Side-chain replacements in a nanobody against an MmcQ/YjbR family protein

The target was an MmcQ/YjbR family DNA-binding protein from Phyllobacteriaceae, or possibly one domain of it. Its site spanned strands, loops and part of a helix, and presented aromatic and aliphatic side chains alongside charged and polar ones.

Target sequence: MMTEEDFRALALSMPQTVEDSHFDVADFRVGGHIFATFRTQDGRAVVKLSPEEQILFREQAEALFTPVPGSWGEKGWTMIALEKIEPDLLRQAMHLAWRSVAPRALL

Starting nanobody (VHH) sequence: QVQLQESGGGLVQPGGSLRLSCAASGFTLSEDTLRWYRQAPGEEREFVAFISWDGSRTNYADSVKGRFTISRDNGKNTLYLQMNSLKPEDTAVYFCVAVDLLGEASWGQGTQVTVSS

All structures and binding outcomes here were computed predictions, with no experiment behind them. Residues are numbered sequentially along each chain rather than by an antibody scheme.

In the starting model, the binder's CDR3 laid L101 and L102 against target W72 and W77. Binder R35, Y37, V97, V99, A105 and W107 gathered around target F23, and R35 also formed a salt bridge with target D24. Other residues of CDR1 and CDR2 faced target R39, Q41, D42, R44 and P69. Each variant was made from, and compared with, the working design, meaning the best design found up to that point.

1. The binder replacements W53Y in CDR2 and L101I in CDR3 came out ahead in the prediction. W53 had rested on target R44 and P69, whereas the smaller tyrosine lay against D42. Isoleucine kept leucine's contacts with target W72 and W77 but exchanged V46 for V68. Elsewhere, binder E31 gained a salt bridge to target R44, and binder S52 and R57 left target D42, the arginine moving to Q41. Neither replacement could be credited alone, and both entered the working design.

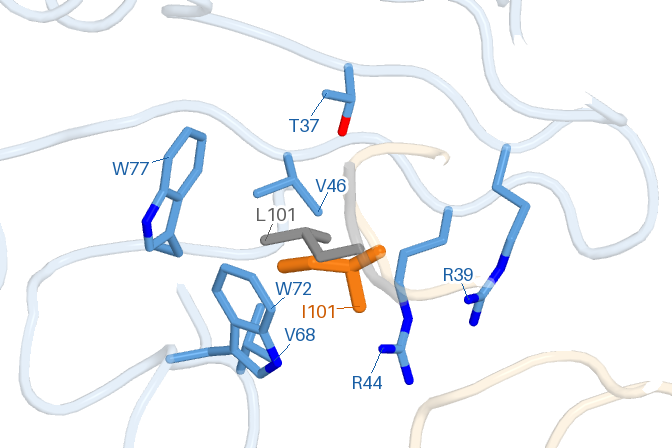
L101I, with the old side chain in gray, the new one in orange, and target residues including V46, V68, W72 and W77 in blue. Dashes in these pictures mark polar contacts in a single prediction; the description keeps to bonds found in a majority of the models.

2. T33Q in CDR1 with D100T in CDR3 was predicted to be severely damaging. Binder T33 had touched target R39, and D100 had lain against target W72. The variant could not be placed reliably on the target, so there were no new contacts to explain the loss. Both replacements were discarded.

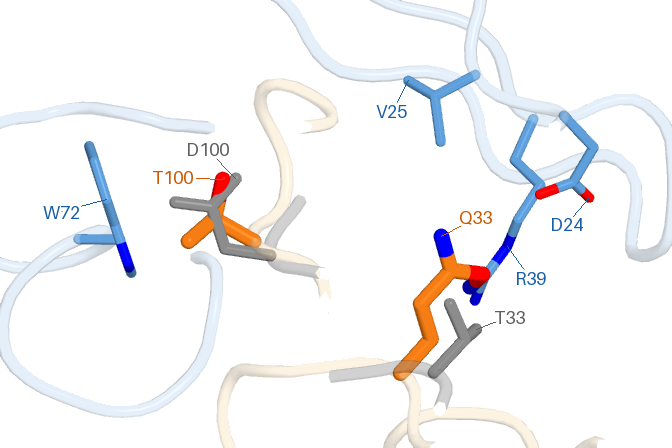
T33Q and D100T, shown with target D24, V25, R39 and W72.

3. F50D in CDR2 was expected to help. Phenylalanine had simply leaned on target Q41, while aspartate formed a hydrogen bond to it. A carboxylate is a strong acceptor and probably suited this polar spot better than an aromatic ring did. Binder W107 also came against target F23, and binder R57 lost its packing against Q41. D50 was carried forward.

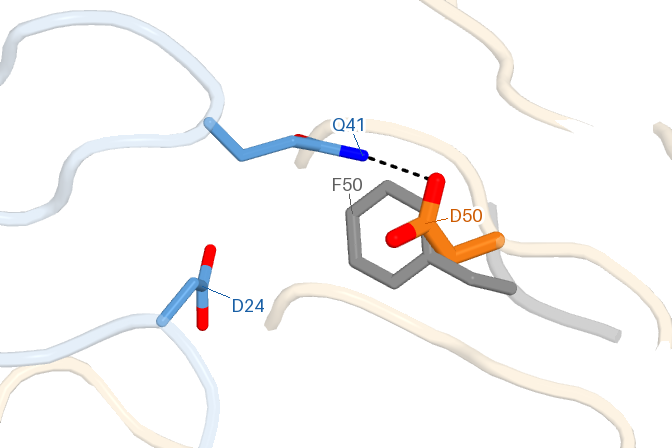
F50D, shown with target D24 and Q41.

4. The variant with D32S in CDR1 and I51F in CDR2 fell far behind in the prediction. Binder D32 had only grazed target R39, as had I51 target Q41, yet no dependable binding mode remained. Such faint contacts did not explain the result. Position 51 usually faces into a nanobody's fold, so disturbed loop support was one possibility. The working design stood.

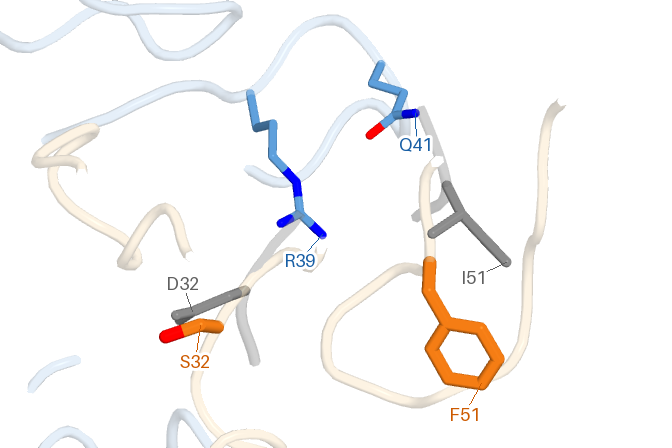
I51F and D32S, with target R39 and Q41.

5. Combining R57H in CDR2 with V99Y in CDR3 was expected to hurt greatly. Binder R57 had hydrogen-bonded to the backbone of target Q41 and touched D42, and V99 had sat against target F23. The new complex was too uncertain to read. Histidine might have lacked the reach of arginine, or the tyrosine ring might have fitted poorly beside F23. Neither was kept.

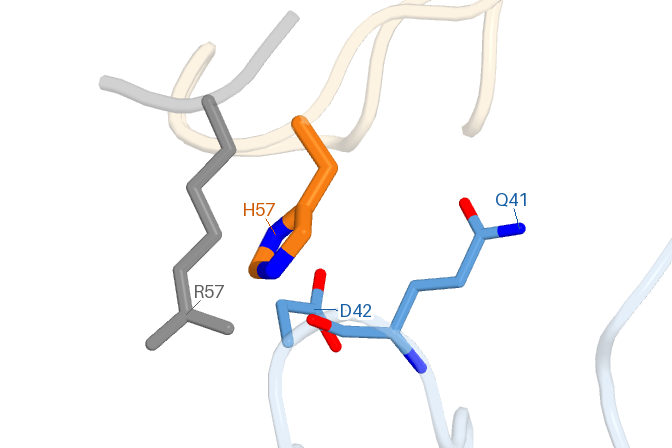
R57H, with target Q41 and D42.

6. D100N and L102Y, both in CDR3, were together predicted to be highly damaging. D100 had contacted target W72, and L102 had nestled among target I34, W72 and W77. No trustworthy pose was found. The variant removed a charge and brought a larger, hydroxyl-bearing ring to a hydrophobic patch, and either could have been responsible. It was set aside.

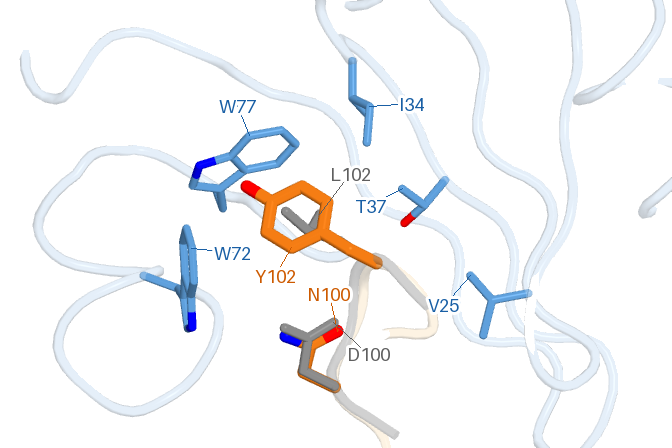
L102Y and D100N, with target residues including I34, W72 and W77.

7. With T33V in CDR1 and V99K in CDR3, the binder came out far behind in the prediction. In the working design, T33 lay against target Q41 and V99 against target F23, but the variant had no well-defined placement. Valine kept threonine's shape without its hydroxyl, while lysine put a long, charged chain at a nonpolar contact. Their effects could not be separated, and both were dropped.

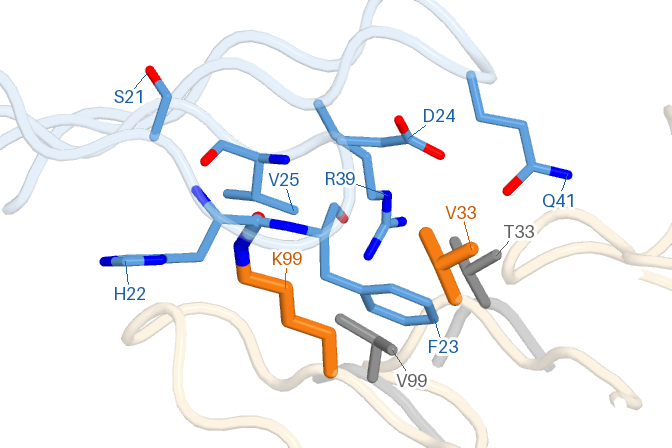
V99K and T33V, with target residues including F23, D24, R39 and Q41.

8. The single CDR3 replacement V99L was predicted to be severely damaging. Valine had met target F23, and with leucine the binder could no longer be positioned with confidence. Since both residues are hydrophobic, shape was the likelier cause. Valine branches at the beta carbon, next to the backbone, and favors an extended chain, whereas leucine branches one carbon farther out. The working design was unchanged.

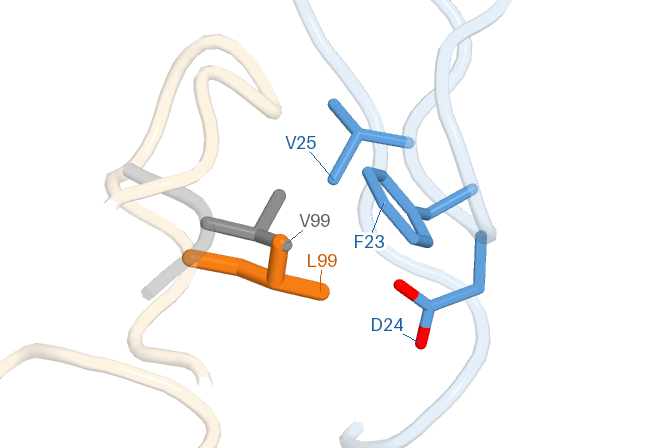
V99L, with target F23, D24 and V25.

9. E31A in CDR1 with E104R in CDR3 was predicted to be advantageous. Alanine kept the contact with target P69 but gave up E31's salt bridge to R44 and backbone hydrogen bond to R39. Binder E104 had only brushed target R29, and the new arginine found no lasting partner. Elsewhere, binder T33 gained a hydrogen bond to target R39, binder R35 gained one to the backbone of target F23, and binder S52 returned to target D42. Contacts from binder Y53 to D42 and V97 to F23 were lost. The salt bridge thus appeared dispensable, and the benefit might have come from the resettled interface. Both replacements were adopted.

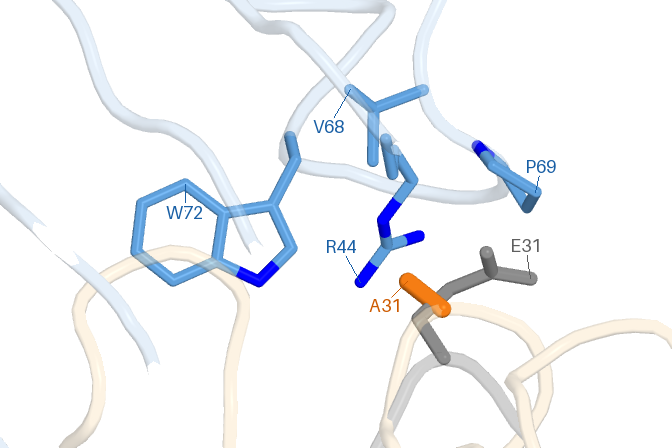
E31A, with target R44, V68, P69 and W72.

10. R57T in CDR2 and V99I in CDR3 put the binder ahead in the prediction. R57 had rested on target D42, whereas threonine lay against Q41 with a backbone hydrogen bond to it. I99 preserved the contact with target F23 and added a backbone hydrogen bond to R39, although binder R35 lost its hold on F23. Isoleucine has leucine's size but valine's beta branch, which supported the idea that shape mattered at position 99. The gain belonged to the pair, and both joined the working design.

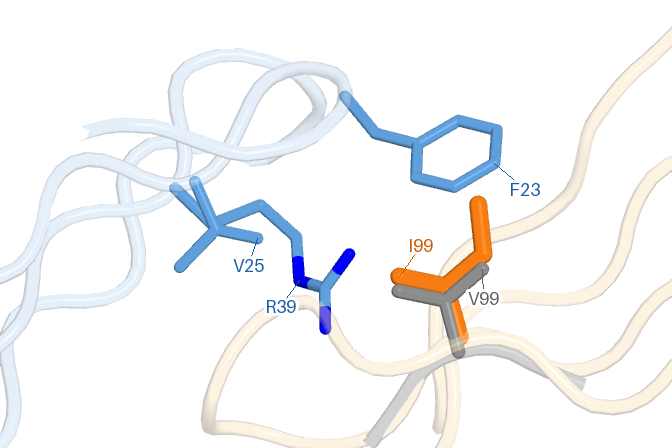
V99I, with target F23, V25 and R39.

11. The neighboring CDR1 replacements L29I and S30D were expected to hurt badly. Binder L29 had made no persistent target contact, and S30 had scarcely reached target P69. The variant nevertheless yielded no reliable complex, a result these contacts did not account for. It was not retained.

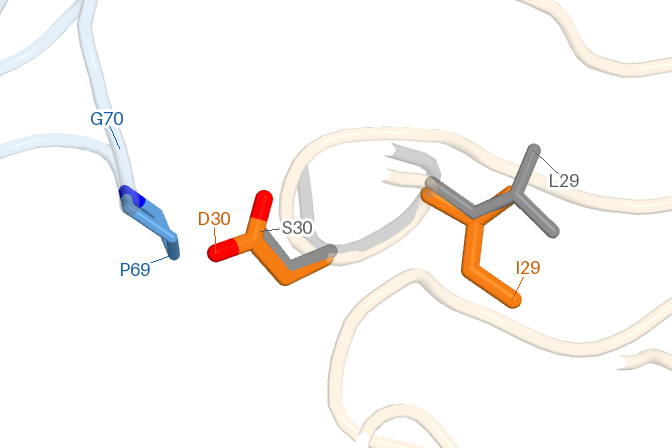
S30D and L29I, with the variant laid onto the earlier design's pose beside target P69 and G70.

12. R35Y in CDR1 with A105V in CDR3 came out behind in the prediction. Arginine's salt bridge to target D24 became a hydrogen bond from tyrosine, whose ring also met target F23. Valine touched F23 just as alanine had. The added aromatic contact might not have repaid the loss of a charge pair, although extra bulk at position 105 could also have contributed. R35 and A105 stayed.

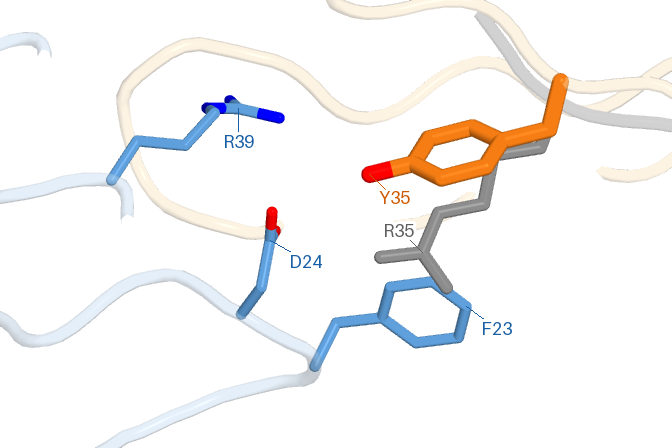
R35Y, with target F23, D24 and R39.

13. L102F and R104N in CDR3 were predicted to be strongly damaging. Leucine had lain among target I34, W72 and W77, but phenylalanine sat against F38, R39, R44 and V46 instead. Binder position 104 traded a glancing contact with target W72 for a hydrogen bond to R39, and binder T33 and T57 both lost target Q41. The pattern suggested a shifted binding mode, perhaps because the ring did not fit where leucine had. The variant was rejected.

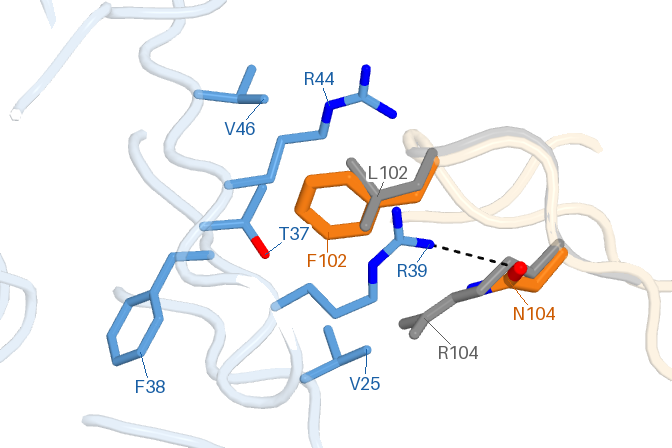
L102F and R104N, with the old binder laid onto the new pose near target F38, R39, R44 and V46.

14. S30T and R35H, both in CDR1, left the binder far behind in the prediction. Position 30 moved from the fringe of target P69 onto W72, and binder framework residue Y37 came against target F23. Histidine, shorter than arginine and mostly uncharged, lost the salt bridge to target D24 and made no stable contact in its place. This again suggested a role for the charge pair, though R35H was not tested alone. Neither replacement was kept.

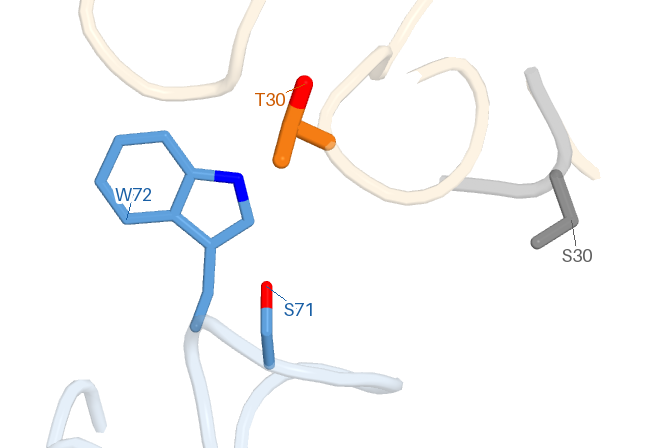
S30T, with the old binder laid onto the new pose near target S71 and W72.

15. On its own, D50N in CDR2 was expected to hurt. Aspartate had lain against target Q41 and hydrogen-bonded to it, while asparagine only skimmed Q41 and R39. Binder T33 and T57 lost Q41 as well. Binder R35 now hydrogen-bonded to Q41 but stood close to the like charge of target R39. Because aspartate and asparagine are nearly the same size, the negative charge probably mattered, both for accepting the hydrogen bond and for offsetting nearby arginines. D50 remained.

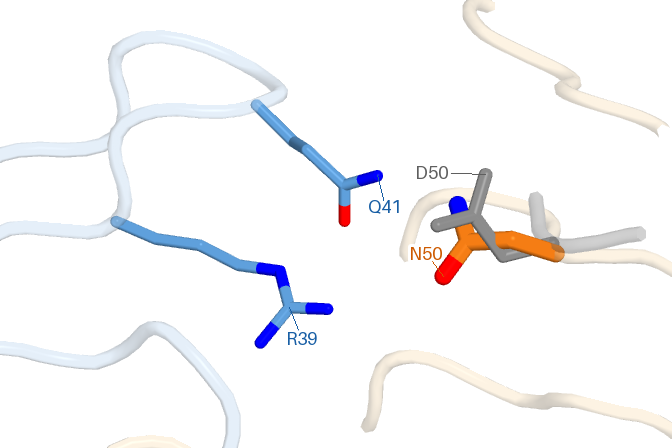
D50N, with target R39 and Q41.

16. The pairing of T33D in CDR1 and Y53L in CDR2 was predicted to be very damaging. T33 had hydrogen-bonded to target R39 and touched both R39 and Q41. Aspartate instead lay near target D24, where repulsion was likely. Y53 had by now settled over target R44, P69 and M79, and leucine held none of them. Binder A31, D50 and S52 also lost packing, which new contacts from binder Y37 to target F23 and I101 to target R44 evidently did not offset. The working design stood.

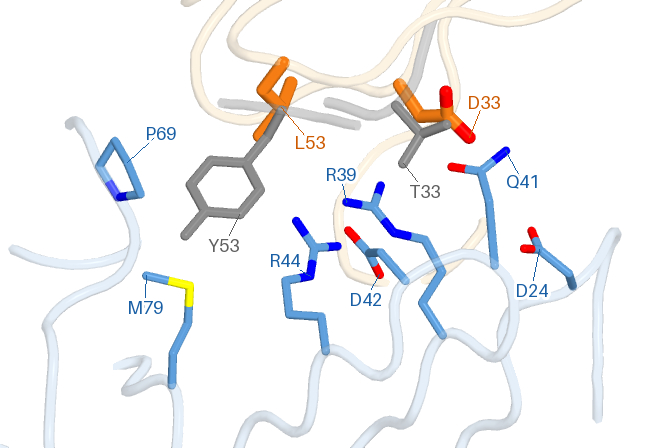
T33D and Y53L, with target residues including D24, R39, R44, P69 and M79.

17. N59G in CDR2 with A105L in CDR3 finished behind in the prediction. Local contacts changed little, with position 59 still at the edge of target Q41 and position 105 still on target F23. However, binder I99 and D100 lost their backbone hydrogen bonds to target R39, binder T33 left Q41, and binder R35 approached the positive charge of R39. Leucine might have displaced CDR3, or glycine might have loosened CDR2. Both were discarded.

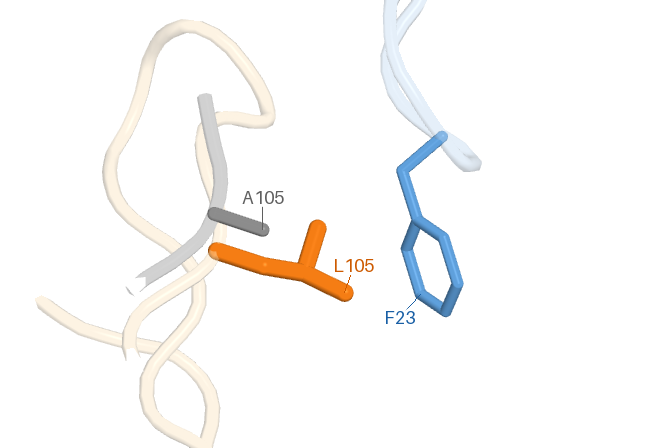
A105L, with target F23.

18. L29I alone, in CDR1, was predicted to be tolerated, leaving the binder about level. Neither side chain made a steady contact with the target. The large loss in variant 11 therefore probably arose from S30D, by itself or in combination with L29I. With no clear gain, the working design kept L29.

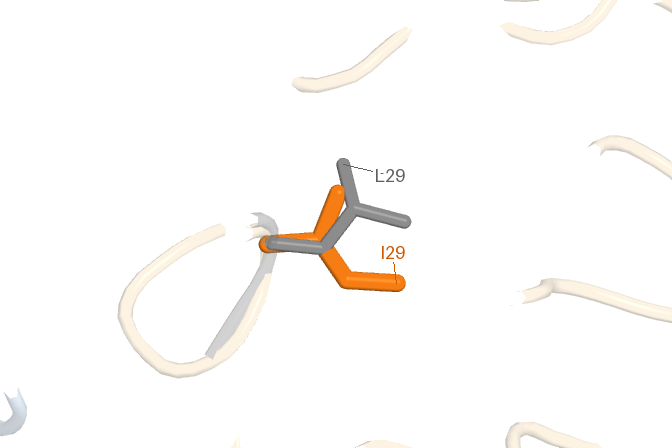
L29I, with no target residue close enough to be drawn.

19. D50T in CDR2 together with D100V in CDR3 was expected to hurt severely. D50 had hydrogen-bonded to target Q41, and D100 had touched target W72 while making a backbone hydrogen bond to R39. No credible pose emerged. The result agreed with the value of a carboxylate at position 50, but D100V could have contributed too. Neither replacement was adopted.

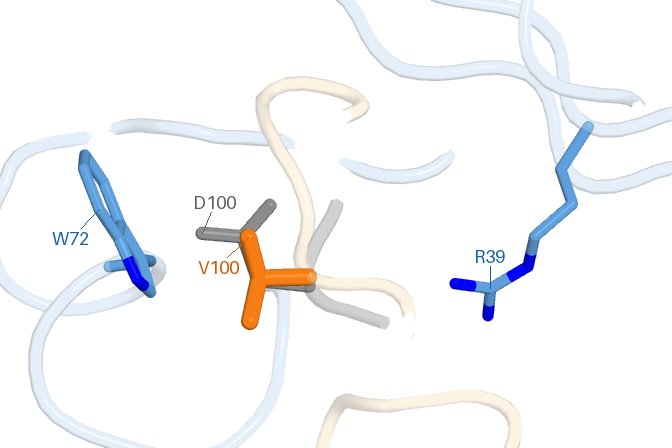
D100V, with target R39 and W72.

The best design overall was variant 10, which carried E31A, F50D, W53Y, R57T, V99I, L101I and E104R. It came out far ahead of the starting nanobody in the prediction, and its interface was modelled with confidence.

Final sequence: QVQLQESGGGLVQPGGSLRLSCAASGFTLSADTLRWYRQAPGEEREFVADISYDGSTTNYADSVKGRFTISRDNGKNTLYLQMNSLKPEDTAVYFCVAIDILGRASWGQGTQVTVSS

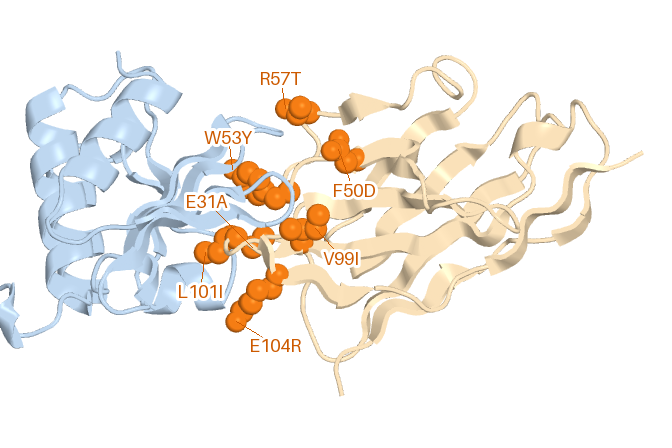
The whole final complex, with the target in pale blue, the binder in pale orange, and side chains that differ from the start as orange spheres.

On the nonpolar part of this site, the predictions favored aliphatic CDR3 side chains of particular shapes. Binder I101 and L102 covered target W72 and W77 and reached V68 and I34 respectively. Target F23 was best served by a beta-branched valine or isoleucine at binder position 99, with a small alanine at 105. Backbone hydrogen bonds from binder I99 and D100 to target R39, and from I101 to target T37, accompanied this packing.

On the polar part, they favored matched charges and short hydrogen-bonding side chains. Binder R35 paired with target D24, binder T33 bonded to target R39, and binder D50, T33 and T57 surrounded target Q41. Aspartate at position 50 had the most direct support, being preferred to both phenylalanine and asparagine in single replacements. An aromatic Y53 covered target R44, P69 and M79, while alanine sufficed at binder position 31.

The predictions argued most directly against leucine at binder position 99 and against neutralizing D50. On evidence from paired replacements only, they also disfavored aromatic rings at 102, larger side chains at 105, aspartate at 30, leucine at 53, and the tested substitutes for T33, R35 and D100.